# Shaping a minibinder against a DUF1579 protein

The target is a DUF1579 domain-containing protein from Sphingomonadaceae. Its site spans several strands, neighboring loops and a little helix, mixing aromatic and aliphatic side chains with charged ones.

Target sequence: MAASTDAHCAEQPSSPVPPSVMVLEGCWEGSGDVTGKPVALAVNAYLIVQGAMLAIEAVSSAIDDPDDQYAAHLVFGGTGKQSGPKADQIVGYWADSFGGAFAAPGRGIGSADGIEMTYQYSDNAFVNRWRISGDRLTWQIAARDRKGVEKPFASYVLHKAACGS

Starting minibinder, 63 residues: MRKMTEEEKEELKAMIEEAKEKTDSESTKEFLDKMEDFVDEKGDKGIGWLYFGIFKFILYMLL

Folding the sequences together gives this model.
Amino acid sequence: MAASTDAHCAEQPSSPVPPSVMVLEGCWEGSGDVTGKPVALAVNAYLIVQGAMLAIEAVSSAIDDPDDQYAAHLVFGGTGKQSGPKADQIVGYWADSFGGAFAAPGRGIGSADGIEMTYQYSDNAFVNRWRISGDRLTWQIAARDRKGVEKPFASYVLHKAACGS
Amino acid sequence: MRKMTEEEKEELKAMIEEAKEKTDSESTKEFLDKMEDFVDEKGDKGIGWLYFGIFKFILYMLL
């Protein structure tokens, strides 16, 4: 009782995570493909920095070679606006197991059923689409060239899972 | 994980060189130098297709 009341009163941020990002919160497990080959994936998504951003830990491995792993750490936040042209805008960062030299900022937009994040590199973009329907979460990654043509890279289907240790 | 073939190493190095020629950014050139060092170091010690495929995707993003 008292601890819940104190937490509600003391620590509300001015820029809470947008609802479109909050739908990703929780633990998810499943599989997909990267360049047409099978990959297992686990996602853990949780609030950080007093609820102003959502962190995602994504850990993947090749199904045919479990030691062949790749991990990404993503953070997403909003503008703090409830209405107007920036209310559905998302900012974020991508960091991964290649190391800090490869980390990149991103920009995106939310909707009722997911988000689209874009990470711009030179003339190409690294486009991520997250979509949710009930217990099902899909995550698709494509490269978009300077002409706007997309080449699919990865696609995952995940389902809600228990967060465990 | 398996060693990269010489063909795979040459493919990655060609992509790195193309990206270096395309950019005016010194920080991007430094980044690409690190990627070249990575190919030399990891190519002799082994790399899996998942890690290799993601590395190529990142290079594609820099072209």

Every structure and outcome here comes from computation, and none has been measured in an experiment. Each mutant is compared with its parent, the best design so far, and its substitutions carry forward only if it becomes the new parent.

## The aromatic patch and its acidic neighbors

Binder K22, in helix 1, forms a salt bridge with target D123. What does K to R at position 22 do to the strength of the complex? Nothing notable is predicted. Arginine only grazes D123, which suggests that the bridge contributes little.

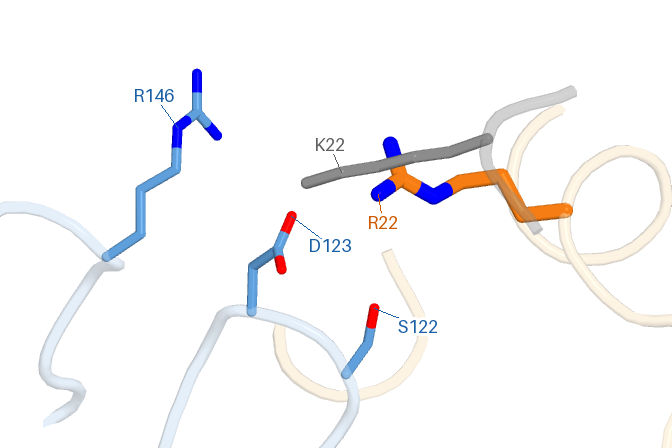
K to R at position 22 near target S122, D123 and R146, with the old side chain gray, the new one orange and target residues blue. Dashes in these pictures mark polar contacts in a single prediction; the text follows the consensus of the predictions, so the two can differ.

In helix 3, binder Y51 rests on target F98 and hydrogen bonds with D68 and S97. Could you tell me whether Y to W at position 51 improves affinity? No, predicted affinity is steady. Tryptophan loses the S97 bond but keeps the other contacts, which apparently suffice.

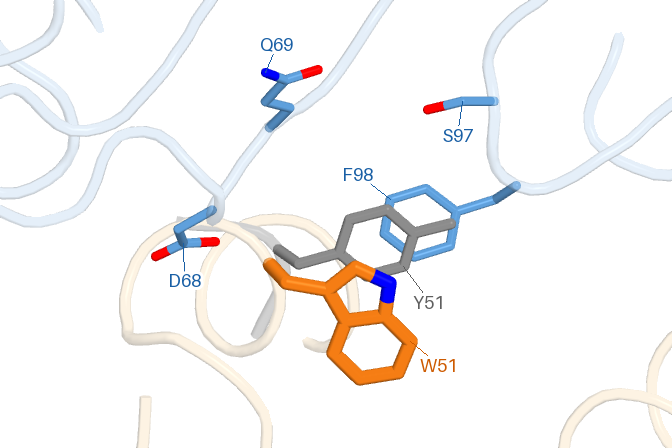
Y to W at position 51, with target D68, S97 and F98.

Binder M35 touches target F102, I58 touches F98, and L63 brushes S122 and N124. Up, down or flat: where does binding go with M to L at position 35, I to R at position 58 and L to K at position 63? Down, in the prediction. No reliable pose emerges. Placing arginine's charge against an aromatic patch may be costly, though its effect is not isolated.

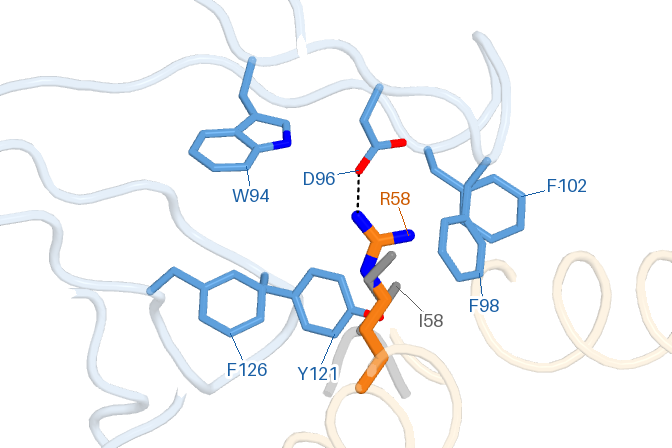
I to R at position 58, with target F98, F102, Y121 and F126.

## The two ends of helix 3

Binder W49 lies against target V34, K37, P38, V39 and A62, and hydrogen bonds with D64 and D68. Would W to N at position 49 disrupt binding? No, it enhances predicted binding, and this mutant becomes the parent.

Asparagine keeps just the K37 contact and the backbone bond to D68. Elsewhere, binder I54 gains target V34 and F57 gains K151, so removing the bulky ring may let the helix settle differently.

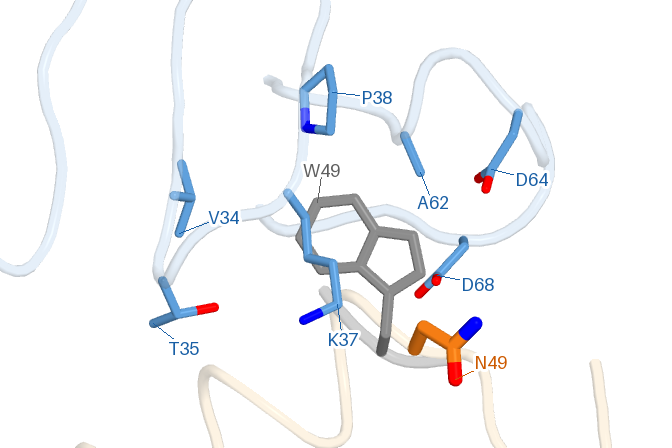
W to N at position 49, with target V34, K37, D64 and D68.

Binder G48 grazes target D68, Y60 touches A143 and K151 and bonds through its backbone to N124, and L63 skims S122 to N124. Is a mutant with G to N at position 48, Y to W at position 60 and L to V at position 63 worse at binding than the parent? No, it is predicted to be about equivalent.

In a shifted pose, binder N48 hydrogen bonds with target D68 and Q69, W60 keeps only K151, and V63 has no lasting contact. Gains and losses may cancel.

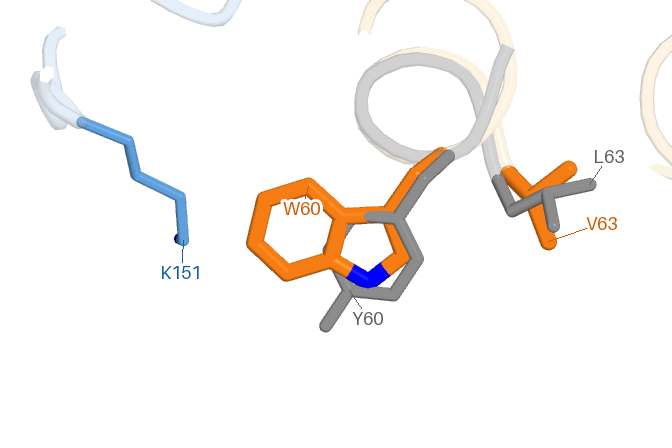
Y to W at position 60 and L to V at position 63, with target K151 and the old binder overlaid on the new pose.

Binder F31 sits on target A101 and F102, while M61 contacts Y121, N124, A125, F126 and A143. Should F to L at position 31 with M to E at position 61 count as a gain of binding? Yes, a gain is predicted, making this the new parent.

The pose shifts: binder L31 meets target F102 and S122, and the backbone of E61 bonds to K151. A smaller hydrophobe and an acid near lysine could both help, but neither can be credited alone.

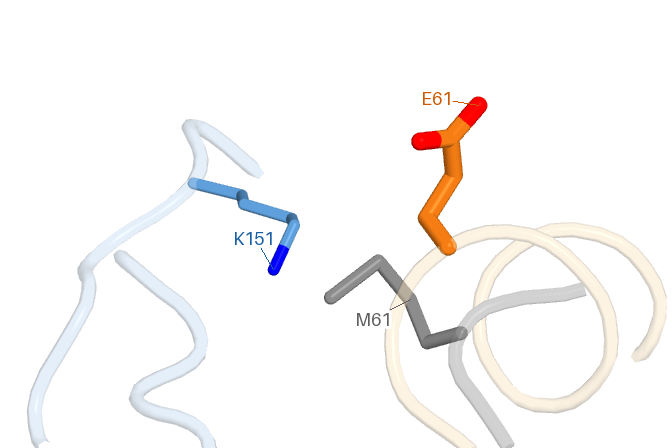
M to E at position 61, with target K151 and the old binder overlaid on the new pose.

## The strand surface and adjoining loops

Binder S25 hydrogen bonds with target D123, and F57 nestles against T35, A143, P152 and F153. What do S to R at position 25 and F to V at position 57 do to the complex? They are predicted to weaken it greatly, leaving no dependable pose. Valine probably cannot span the ring's contacts, and arginine may crowd the loop.

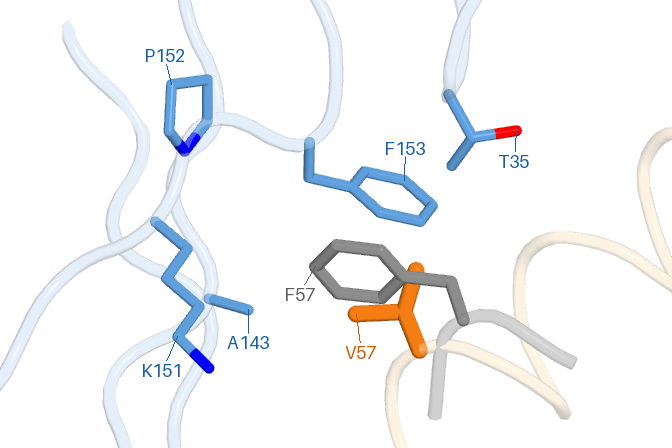
F to V at position 57, with target T35, A143, P152 and F153.

The backbones of binder R2 and L50 bond to target D65 and D68, respectively. L50 also touches target K37 and V39, while binder G48 brushes D68. Do R to Y at position 2, G to M at position 48 and L to V at position 50 improve affinity? No, predicted affinity drops sharply, and the placement becomes uncertain. Valine's shorter reach and poorer fit to helices may contribute.

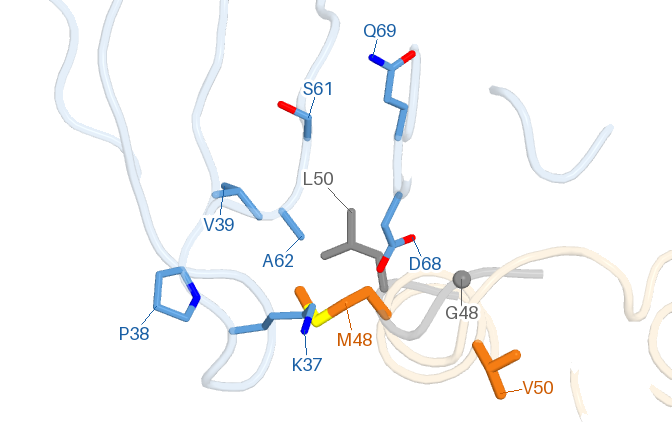
G to M at position 48 and L to V at position 50, overlaid on the earlier pose near target K37, V39 and D68.

Binder L50 contacts target K37, V39 and D68, F55 leans on F98, and L62 meets N124, F126, A143 and D145. Does binding go up, down or stay flat with L to D at position 50, F to T at position 55 and L to Y at position 62? Far down, by prediction, with no trustworthy pose. Likely costs include lost hydrophobic packing and a new acid beside target D68.

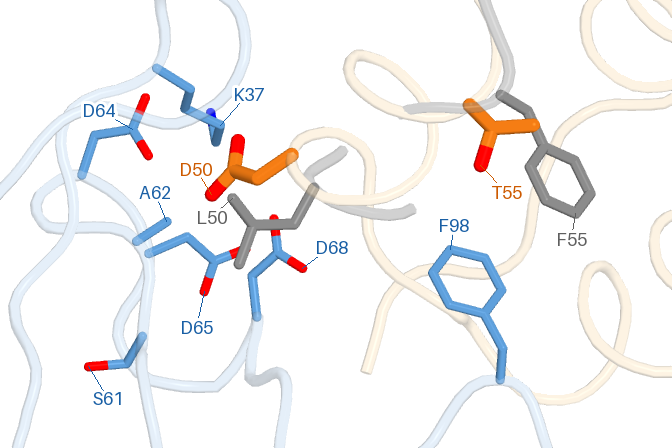
L to D at position 50 and F to T at position 55, overlaid on the earlier pose near target K37, D68 and F98.

Binder M35 touches target F102, G48 grazes D68, and the N49 backbone bonds to D68. Would M to L at position 35, G to H at position 48 and N to K at position 49 disrupt binding? Yes, modelled binding is severely disrupted.

Binder L35 and K49 keep the old contacts, and H48 adds bonds to the backbone of target D67 and Q69, although binder M1 and R2 let go of that loop. The contacts do not readily explain so large a loss.

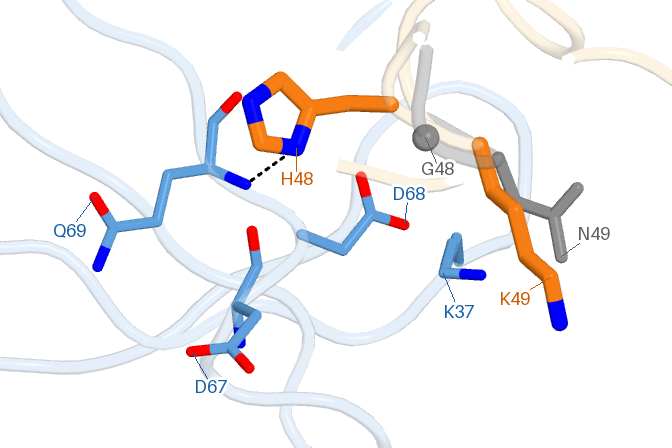
G to H at position 48 and N to K at position 49, with target K37, D67, D68 and Q69.

Binder G48 skims target D68, and I54 sits among V34, F98 and F153. Is a mutant with G to L at position 48 and I to G at position 54 worse than the parent? Yes, its predicted binding is far worse, and its pose is unresolved. Glycine at position 54 plausibly leaves a cavity and loosens the helix, though the leucine may also matter.

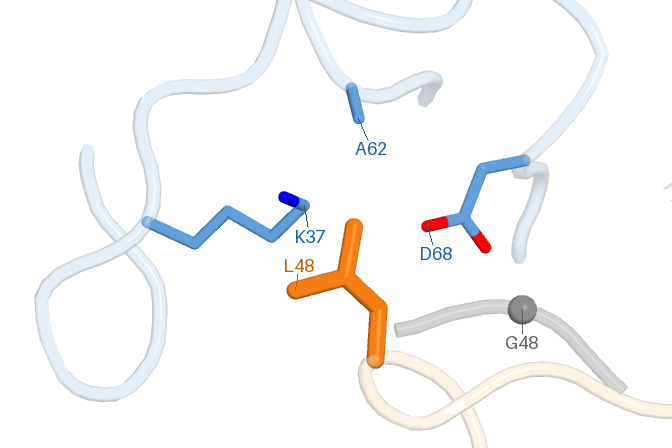
G to L at position 48, overlaid on the earlier pose near target K37, A62 and D68.

## Around target F98 and Y121

Binder Y51 now lies against target Q69, Y70, S97 and F98, hydrogen bonding with Q69 and S97. Should Y to K at position 51 be considered a gain-of-binding substitution? Yes, it gains predicted binding and gives the new parent.

Lysine touches target Y70 and F98 and bonds to the S97 backbone, while binder L31 and I58 gain target Y121. A flexible chain with an amine tip may suit this partly polar spot better than either ring does.

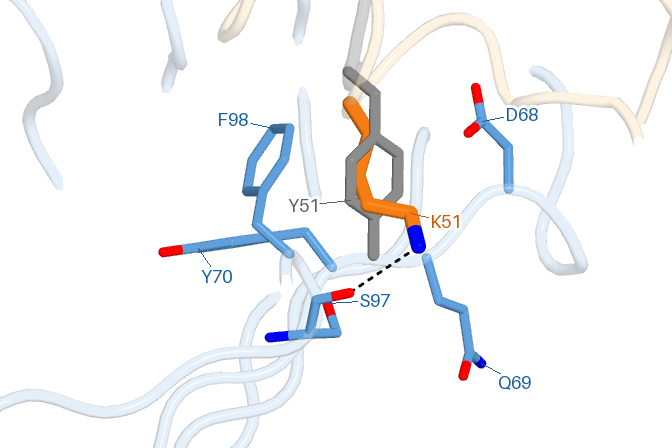
Y to K at position 51, with target Y70, S97 and F98.

Binder F38, in helix 2, presses on target F98 and F102. What does F to A at position 38 do to the strength of the complex? It weakens it greatly in the prediction, and no credible pose remains. A methyl group probably cannot cover those rings.

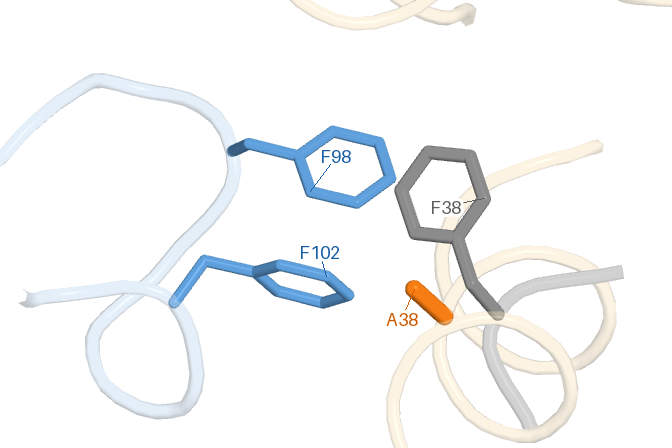
F to A at position 38, with target F98 and F102.

Binder L62 now only brushes target Y121, S122 and N124. Can you say whether L to F at position 62 improves affinity? No, predicted affinity drops. The ring reaches target Y121, N124, A125, F126 and A143, yet binder I58 loses Y121. The added contacts may displace a more useful one.

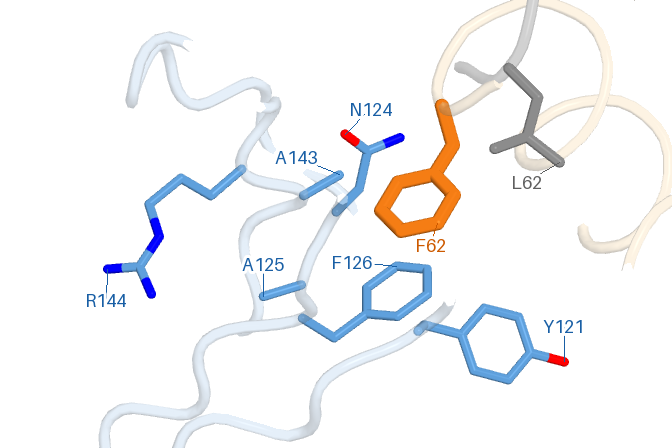
L to F at position 62, with target Y121, N124 and F126 and the old binder overlaid on the new pose.

## Along helices 2 and 3

Binder F55 rests on target F98, and F57 on T35, A143, K151 and F153. Up, down or flat: how do F to W at position 55 and F to V at position 57 affect binding? Steeply down, as computed, without a reliable pose. Both mutants with valine at position 57 fare badly, which points to the missing ring, although neither isolates it.

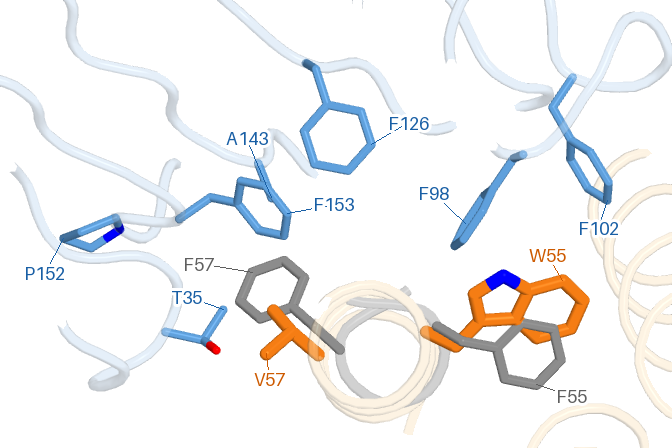
F to W at position 55 and F to V at position 57, with target F98, F102, A143 and F153.

Binder L50 fits against target V34, V39, Q69 and Y70, and its backbone bonds to D68. Would L to A at position 50 disrupt binding? Yes, predicted binding suffers heavily, and the binder cannot be placed with confidence. Alanine offers the same backbone, so leucine's hydrophobic bulk is probably what matters.

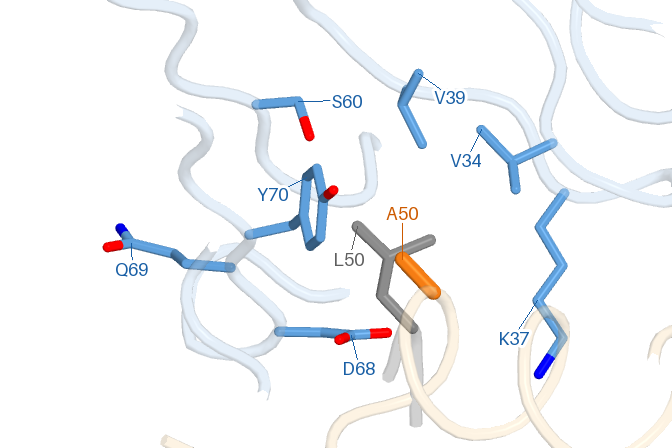
L to A at position 50, with target V34, V39, D68 and Y70.

Binder F38 covers target F98 and F102, the N49 backbone bonds to D68, and G53 grazes T35. Is a mutant with F to Y at position 38, N to I at position 49 and G to L at position 53 worse at binding than the parent? No, it is predicted to be better, and it becomes the parent.

Binder Y38 keeps both aromatic contacts, I49 keeps the backbone bond, and I49 and L53 lean on target K37. Packing along that lysine or a steadier helix may explain the shared gain.

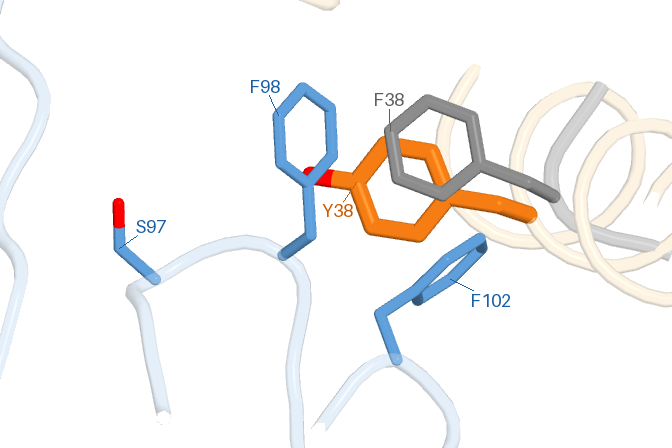
F to Y at position 38, with target S97, F98 and F102.

Binder D40 has no persistent contact with the target. Does D to N at position 40 count as a gain of binding? No, it is predicted to be neutral. Asparagine also stays clear, so this charge probably matters little to the interface.

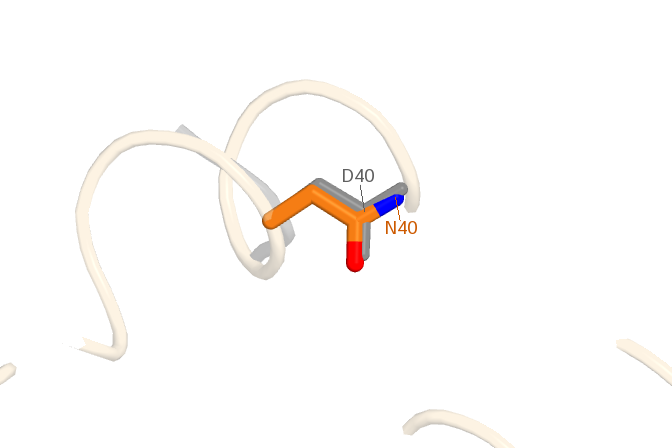
D to N at position 40, with no target residue close enough to draw.

## What this target wants from a binder

The best design ranks far above the start and has a confidently predicted interface. It differs from the start by carrying L31, Y38, I49, K51, L53 and E61.

Final sequence: MRKMTEEEKEELKAMIEEAKEKTDSESTKELLDKMEDYVDEKGDKGIGILKFLIFKFILYELL

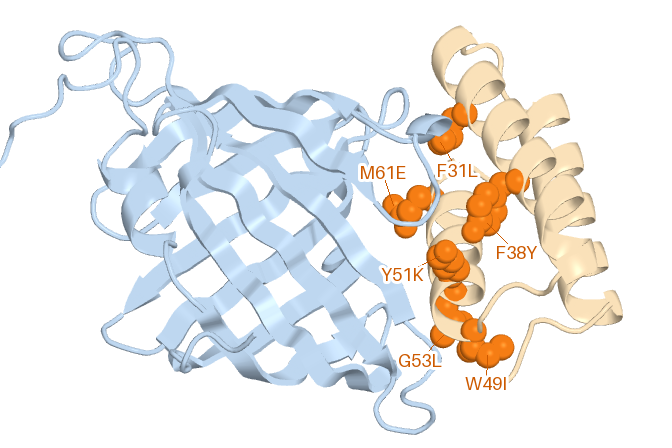
The whole final complex, with the target pale blue, the binder pale orange and side chains that differ from the start as orange spheres.

The predictions favor a substantial hydrophobic face. The clearest evidence supports leucine at binder position 50, against target V39 and its neighbors, and an aromatic ring at position 38, over target F98 and F102. Combined substitutions also suggest keeping binder I54 and F57 against target F153, F55 against F98, and I58 against Y121 and F126.

Around that face, the predictions favor lysine at binder position 51, bonding to target S97, and an uncharged residue smaller than tryptophan at position 49. Binder L31 on target F102, L53 on K37, and E61, which ends up in a salt bridge with K151, are supported only in combination with other substitutions.

The predictions disfavor shrinking the central hydrophobic side chains or putting phenylalanine at binder position 62. More tentatively, they argue against charge at positions 50 and 58 and large side chains at position 48.